Scientist: What surface does this minibinder cover on its target, the PAS domain-containing protein from Kiloniella?

Colleague: A patch where short helices and loops meet a sheet, with hydrophobic side chains bordered by polar and charged ones. All structures and binding effects here are model predictions, with no experiment behind them.

Scientist: Here is the target: MIDIIRGSELPKQAAAEESFCRLYDYWRSVTPSDRTLPGRQHINPAEITDLLGRVALVDVHHDNDRIHFQYRLWGSIMTDIMGQDCTGKFIHNLFSGKQLETIQHAFESVVEFGCPHFCEVTWGVEEQESRRYKRLLLPLAADGENVNMILGSIAETEPMIEQPSLSRYAR

And the starting binder: MSEIEKAYELLKEVWEENKEEFIKEGLTKKDIAKIYKKYLKEKGYDIPEDKILELVKWITSDLIDIFK

Here is the predicted structure of the unmutated complex.
């Protein structure tokens, strides 16, 4: 289930991750008082250097009736966690099938509603190589209204006992 | 401003002055981070190279696929 965050509080599972709390609080703190959303221009990476390795920036590309998403920035810890440097990659070139549908819908929801999003996700190409992660998505709007980038972050979930049939299909 | 914030402002200035040359020379983000570490140390900042690399990723992110 995809979780748009409409209130000021993170859900309990997101709030359990200190990095998510700090990133969320920072994102709110840099939102100009006359806007509901910050733009990339309001984020000063020198103020969050300890979080930078865990963040990515996602470009929103409008192409006729379709929205395409491309990783513009991919932190070094993201590579360690996810096993791949996704800088410059479009999500439709990284994921397929149900995984693509799920991540595409999550990113589209952030664009449509202009709200943060949280979920637990599965990463990996094959079932036996899949890993579970928490993902926080924060909208960015250069003009303060129209989401044109997404600031994302990943946190490791404690290992679960793998079962062949169920947890990989739920997200 | 903190030490890292002051260093970042310097790195943005050096980026704007040199980005075409960095591109022409085919430097990677890691190469740029090494250059910046040396430059910052000469200016009195002792910042770990891994933090500089994350800042370089932000500075260069408008030019994706040029600095691999």
């Amino acid at each position: 289930m995809i979780d748009i965050i409409r209130g000021s509080e993170l859900p309990k599972q997101a709030a359990a991750e200190e990095s998510f709390c700090r990133l969320y609080d920072y994102w709110r703190s840099v939102t100009p008082s006359d806007r509901t959303l910050p733009g990339r221009q309001h984020i000063n990476p020198a103020e969050i250097t300890d979080l930078l390795g865990r963040v990515a920036l996602v470009d929103v590309h409008h192409d006729n009736d379709r929205i395409h998403f491309q990783y513009r920035l991919w932190g070094s810890i993201m590579t360690d966690i996810m096993g791949q440097d996704c800088t410059g990659k479009f999500i439709h070139n990284l994921f397929s099938g149900k995984q693509l549908e799920t991540i595409q819908h999550a990113f589209e929801s952030v664009v449509e509603f202009g709200c943060p999003h949280f979920c637990e996700v599965t990463w990996g190409v094959e079932e036996q190589e899949s890993r579970r992660y928490k993902r926080l998505l924060l909208p960015l709007a250069a003009d303060g209204e129209n989401v044109n980038m997404i600031l994302g972050s990943i946190a490791e979930t404690e290992p679960m006992i793998e079962q062949p049939s169920l947890s990989r299909y739920a997200r | 401003m903190s030490e890292i914030e002051k260093a970042y402002e310097l790195l943005k200035e050096v980026w704007e002055e040199n980005k075409e040359e960095f591109i022409k020379e085919g430097l990677t983000k890691k190469d740029i981070a090494k250059i910046y570490k040396k430059y910052l140390k000469e200016k009195g900042y002792d910042i770990p190279e891994d933090k500089i690399l994350e800042l370089v990723k932000w500075i260069t992110s408008d030019l994706i696929d040029i600095f691999k």

How do they fit together?

Colleague: The binder's first helix rests against target Pro45 and Ala46. Its third helix sets Trp58 among target Ile43, Pro45, Leu52, Leu57 and Leu73, and the loop that follows passes target Arg40 and Arg72.

Scientist: The first trial swaps binder Lys57 to His, in the third helix. What happens?

Colleague: It is predicted to impair binding. Lysine lies against target Leu73 and hydrogen-bonds to Ser76 and the Trp74 backbone. The shorter histidine only grazes Leu73 and Ser76, probably lacking the reach, and binder Glu54 also loses its bond to the Ser76 backbone. Lys57 stays.

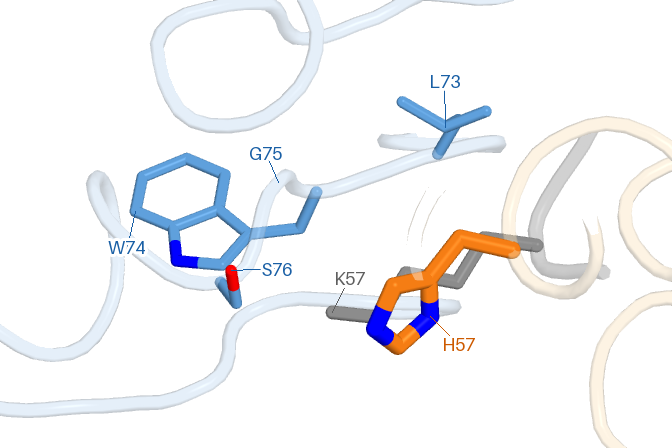
Lys57 to His near target Leu73, Trp74 and Ser76, with the old side chain gray, the new one orange and target residues blue. Only one of the repeated predictions is pictured each time, with dashes for its possible hydrogen bonds; the description keeps to bonds found in a majority of the models.

Scientist: What about Asp65 to Glu, in the binder's tail loop?

Colleague: Predicted binding is about the same. Neither acid keeps a steady contact with the target, so the extra length seems to offer nothing. Asp65 remains.

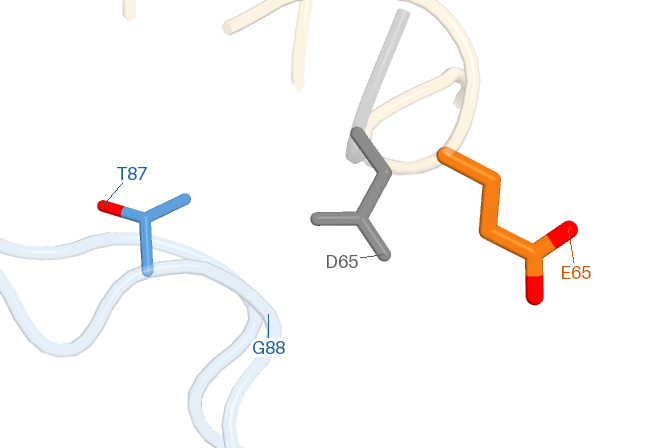
Asp65 to Glu, with target Thr87 and Gly88.

Scientist: And Lys51 to Leu, in the third helix?

Colleague: That is predicted to improve binding. Lysine only brushes target Thr49, whereas leucine settles against it, and binder Leu55 gains contact with target Leu52. A nonpolar side chain plausibly suits threonine's methyl group and extends the hydrophobic patch. Leu51 enters the working design.

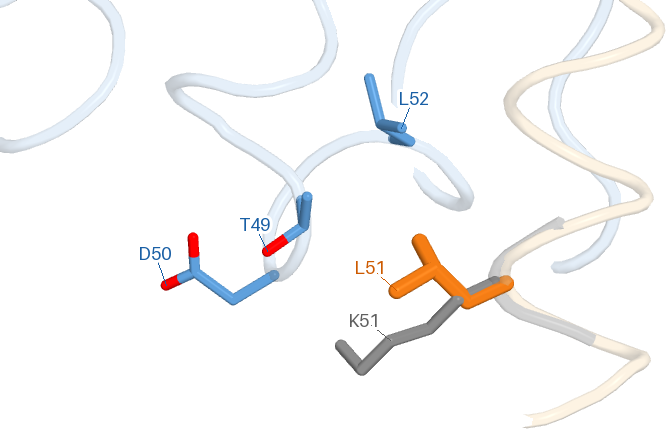
Lys51 to Leu beside target Thr49, Asp50 and Leu52.

Scientist: How does Ser61 to Glu fare, just past that helix?

Colleague: It is predicted to be tolerated, with no clear gain. Serine touches target Arg72 and bonds to it through the backbone. Glutamate loses that bond but forms salt bridges with Arg40 and Arg72. The cost of shedding water from these charges may offset their attraction. The swap is not kept.

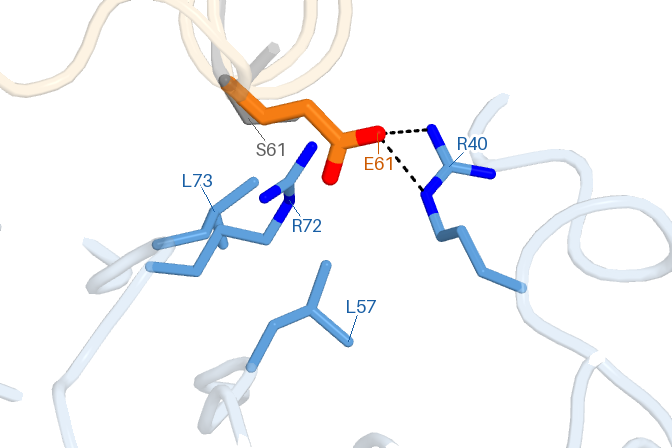
Ser61 to Glu, with target Arg40, Leu57, Arg72 and Leu73.

Scientist: And Ser61 to Gln?

Colleague: Predicted binding again hardly moves. Glutamine retains the backbone bond to target Arg72, lies against both arginines and hydrogen-bonds to Arg40, while binder Trp58 loses contact with Arg40. Those changes may cancel, and serine stays.

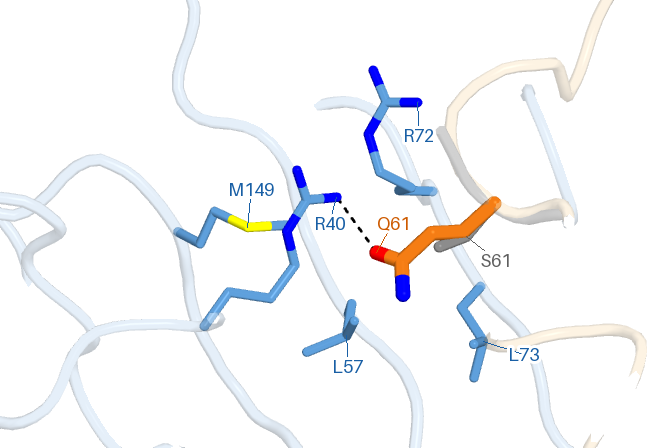
Ser61 to Gln, with target Arg40, Arg72 and Leu73.

Scientist: What if Trp58 to Met and Ser61 to Tyr come together?

Colleague: The modelled interface deteriorates sharply. Methionine still meets target Pro45, Leu52 and Leu73 and makes a backbone bond to Arg40, but loses Ile43 and Leu57. Tyrosine lies along Arg40, Arg72 and Leu73 without serine's backbone bond. An underfilled hydrophobic site is a reasonable suspect, though neither swap is isolated. Both are dropped.

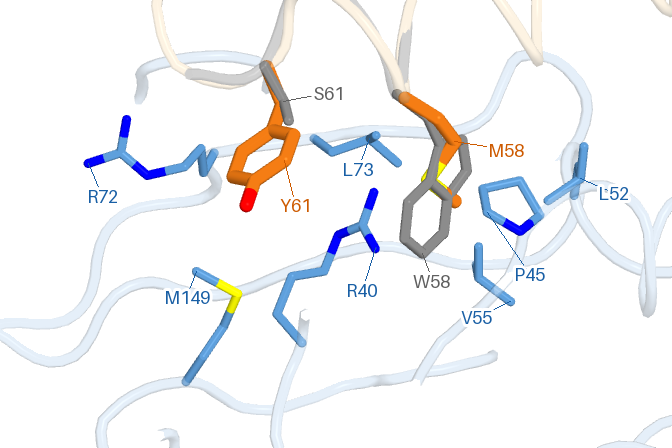
Trp58 to Met and Ser61 to Tyr, with target Arg40, Pro45, Leu52, Arg72 and Leu73.

Scientist: How about Trp15 to Phe, in the first helix, with Ser61 to Glu?

Colleague: This design is predicted to bind more tightly, and both swaps join the working design. Glu61 forms salt bridges with target Arg40 and Arg72, this time preserving the backbone bond to Arg72. Neither aromatic residue at position 15 has a steady target contact.

Since glutamate alone makes no clear difference, Phe15 appears to contribute, perhaps through the binder's own packing. Whether it needs Glu61 is unresolved.

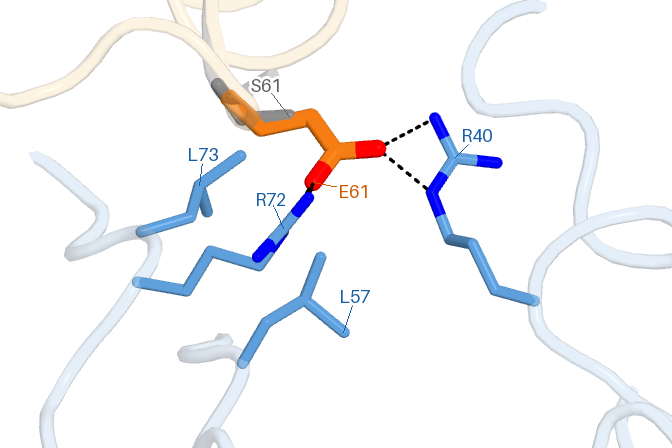
Ser61 to Glu, with target Arg40, Leu57, Arg72 and Leu73.

Scientist: What does Tyr8 to Phe do, also in the first helix?

Colleague: It is predicted to be very damaging. Tyrosine covers target Pro45 and Ala46, while phenylalanine keeps only Pro45. Binder Glu61 loses its Arg40 salt bridge and Arg72 backbone bond, and binder Ile64 leaves Arg72. New hydrogen bonds, from binder Glu5 to target Asn44 and from the Trp58 backbone to Arg40, do not compensate.

The hydroxyl may help seat the binder, although it shows no hydrogen bond to the target. Tyr8 stays.

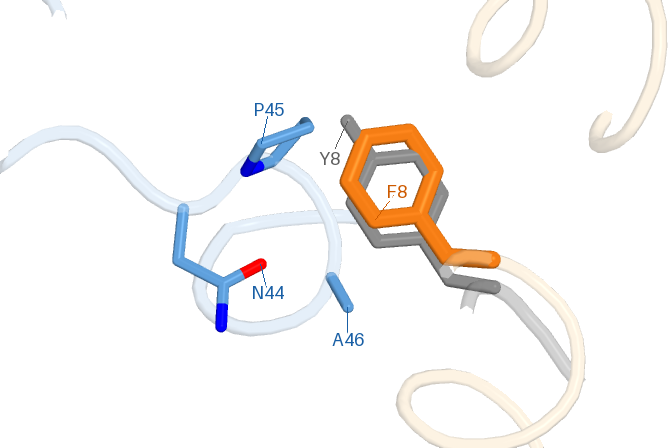
Tyr8 to Phe beside target Asn44, Pro45 and Ala46.

Scientist: And Ile4 to Pro, near the start of that helix?

Colleague: It is computed to be strongly unfavorable and is discarded. Isoleucine touches target Ala46, proline touches both Ala46 and Thr49, and binder Glu61 loses its backbone bond to target Arg72. Proline restricts the backbone, but these contacts do not explain so large a drop.

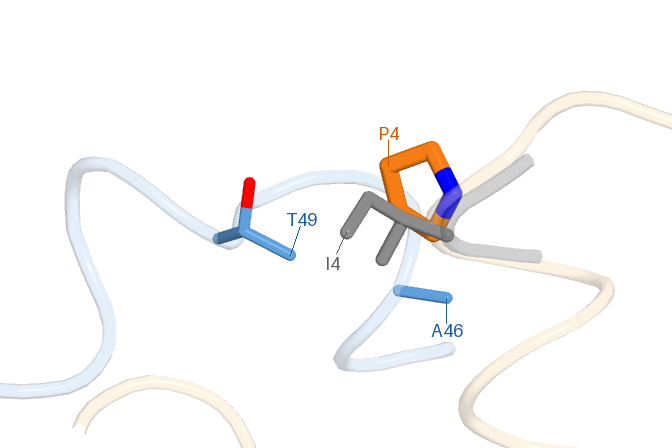
Ile4 to Pro beside target Ala46 and Thr49.

Scientist: Further along the helix, what about Lys12 to Gln?

Colleague: Predicted binding is essentially unchanged. Neither residue steadily contacts the target, so this positive charge seems to matter little. The working design keeps lysine.

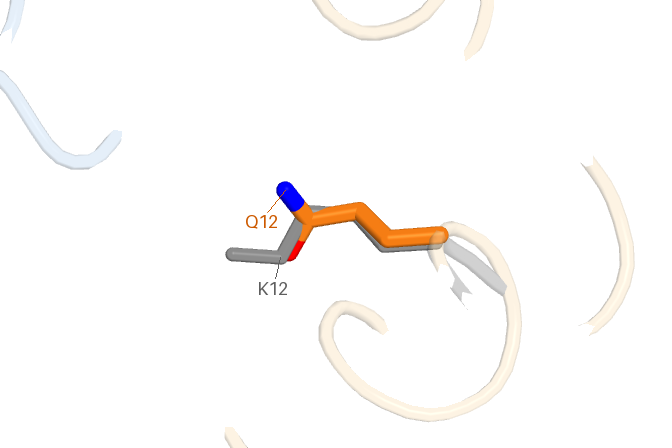
Lys12 to Gln, with no target residue close enough to be drawn.

Scientist: Suppose Glu5 to Asp, in the first helix, is paired with Lys57 to Glu?

Colleague: The pair is predicted to impair binding severely, and no reliable bound arrangement emerges. In the working design, Glu5 touches target Ala46 near the like-charged Glu47, and Lys57 donates hydrogen bonds to target Trp74 and Ser76. Glutamate's side chain cannot donate those bonds, which would fit the histidine result, but Asp5 may share the blame. Neither is adopted.

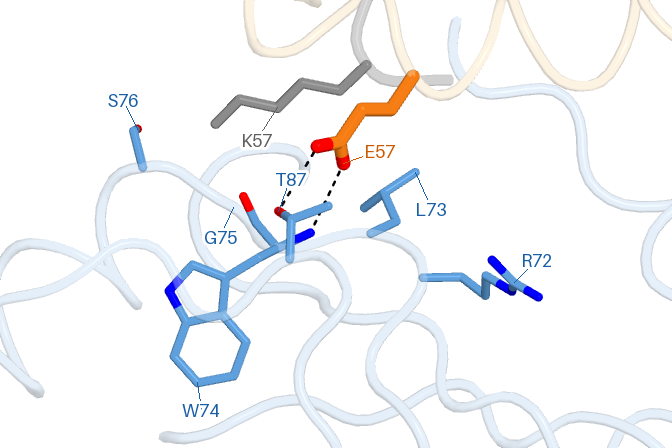
Lys57 to Glu, with target Leu73, Trp74, Gly75 and Ser76.

Scientist: What about Ile4 to Pro together with Leu63 to Tyr, in the tail loop?

Colleague: The combination is predicted to be tolerated, without a gain, so it is not kept. Proline now only skims target Ala46 and Thr49, and position 63 has no steady contact before or after. Binder Asp62 gains a salt bridge with target Arg72, while Glu61 loses its backbone bond there. That bridge might offset proline's cost, but the explanation is uncertain. Proline evidently is not damaging in every predicted setting.

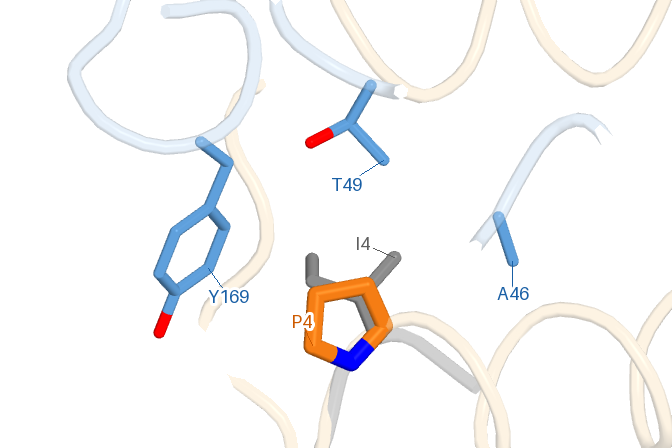
Ile4 to Pro, with target Ala46, Thr49 and Tyr169.

Scientist: And Tyr39 to Phe, in the second helix, with Ile66 to Val in the tail?

Colleague: The pair is computed to be neutral and is left out. Both positions lack steady target contacts, with old or new side chains. Binder Glu61 again loses its backbone bond to target Arg72, so that bond alone seems not to decide the outcome.

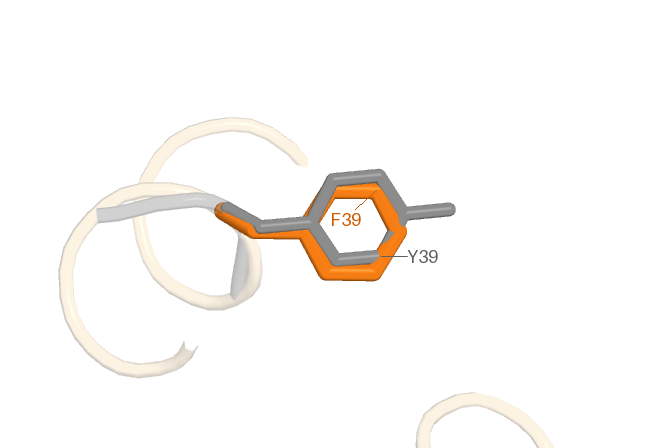
Tyr39 to Phe, with no target residue near enough to be drawn.

Scientist: How does Glu5 to Val do?

Colleague: It makes no clear difference to predicted binding. Valine keeps the contact with target Ala46 and removes the like charge near Glu47. Binder Ile4, Tyr8 and Ile64 pick up contacts with target Thr49, Asn44 and Thr87, respectively. The repulsion may be mild, or valine's poorer helix preference may cancel the benefit. Glu5 remains.

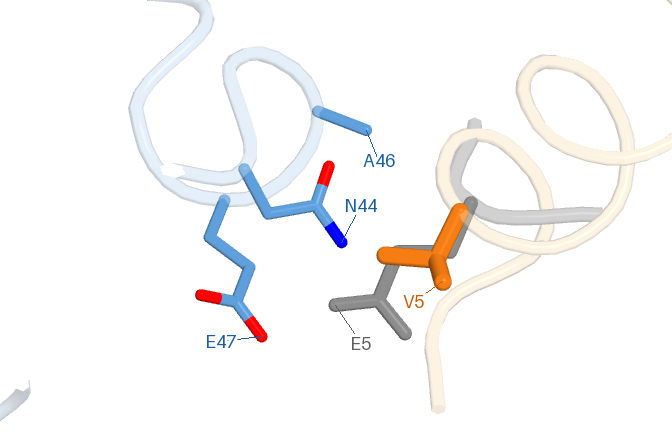
Glu5 to Val beside target Asn44, Ala46 and Glu47.

Scientist: What happens with Tyr8 to Glu plus Glu61 to Leu?

Colleague: That design is predicted to bind much more weakly and is set aside. Glu8 retains target Pro45 but loses Ala46, as phenylalanine does. Leu61 still touches target Arg72 but gives up the salt bridges and backbone bond. Losing tyrosine could be enough, given the earlier trial, so leucine's share is unknown.

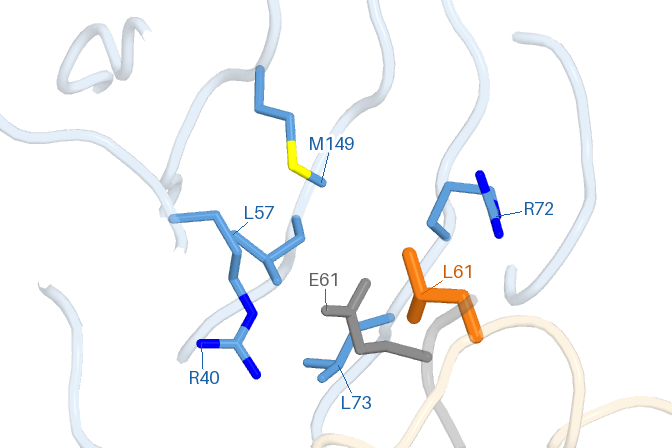
Glu61 to Leu, with target Arg40, Leu57, Arg72 and Leu73.

Scientist: And Glu61 to Gln?

Colleague: The swap is predicted to be tolerated, with no advantage, so Glu61 stays. Glutamine trades the salt bridges for a hydrogen bond to target Arg40 and keeps the Arg72 backbone bond. Binder Asp62 takes up salt bridges with both arginines, possibly compensating. Binder Ile64 also reaches target Thr87, while Trp58 loses contact with Arg40.

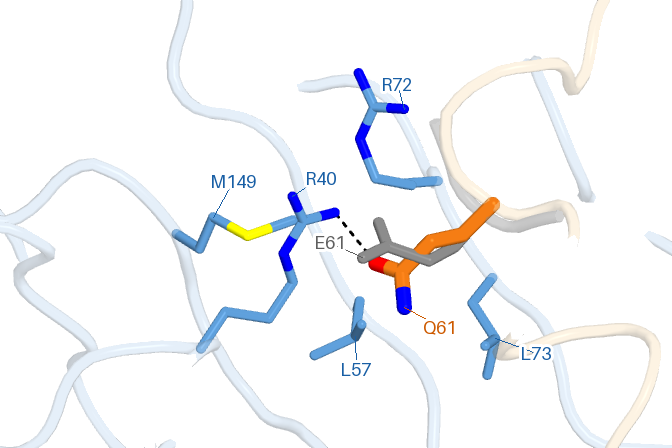
Glu61 to Gln, with target Arg40, Arg72 and Leu73.

Scientist: Which design comes out best overall?

Colleague: The one carrying Trp15 to Phe, Lys51 to Leu and Ser61 to Glu. It is predicted to bind more tightly than the start, with a confidently modelled interface.

Its sequence is: MSEIEKAYELLKEVFEENKEEFIKEGLTKKDIAKIYKKYLKEKGYDIPEDLILELVKWITEDLIDIFK

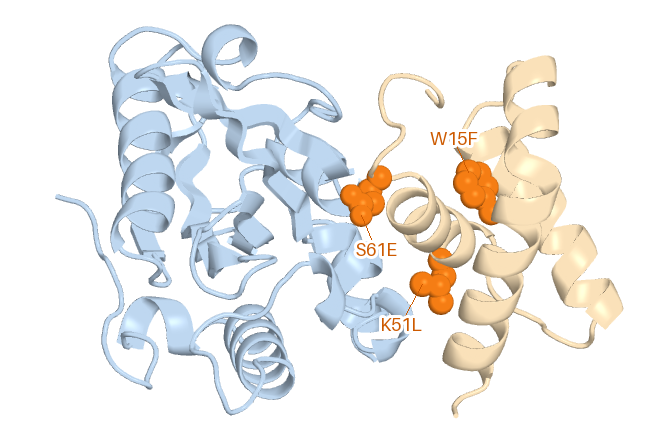
The whole final complex, with the target pale blue, the binder pale orange and the side chains that differ from the start as orange spheres.

Scientist: So what does this target want from a binder?

Colleague: The predictions favor a hydrophobic center, with binder Trp58 among the target's leucines, Ile43 and Pro45, supported by Leu55 and by Leu51 against target Thr49. They favor tyrosine at binder position 8 over target Pro45 and Ala46, and a long hydrogen-bond donor, Lys57, toward target Trp74 and Ser76, where binder Glu54 also bonds.

Beside target Arg40 and Arg72, binder position 61 accepts serine, glutamate or glutamine, with glutamate and Phe15 favored as a pair. The predictions argue against replacing Tyr8 or Lys57 and against proline alone at position 4. Shrinking Trp58 or putting a bulky hydrophobic residue at 61 also looks risky, though that evidence comes only from paired swaps.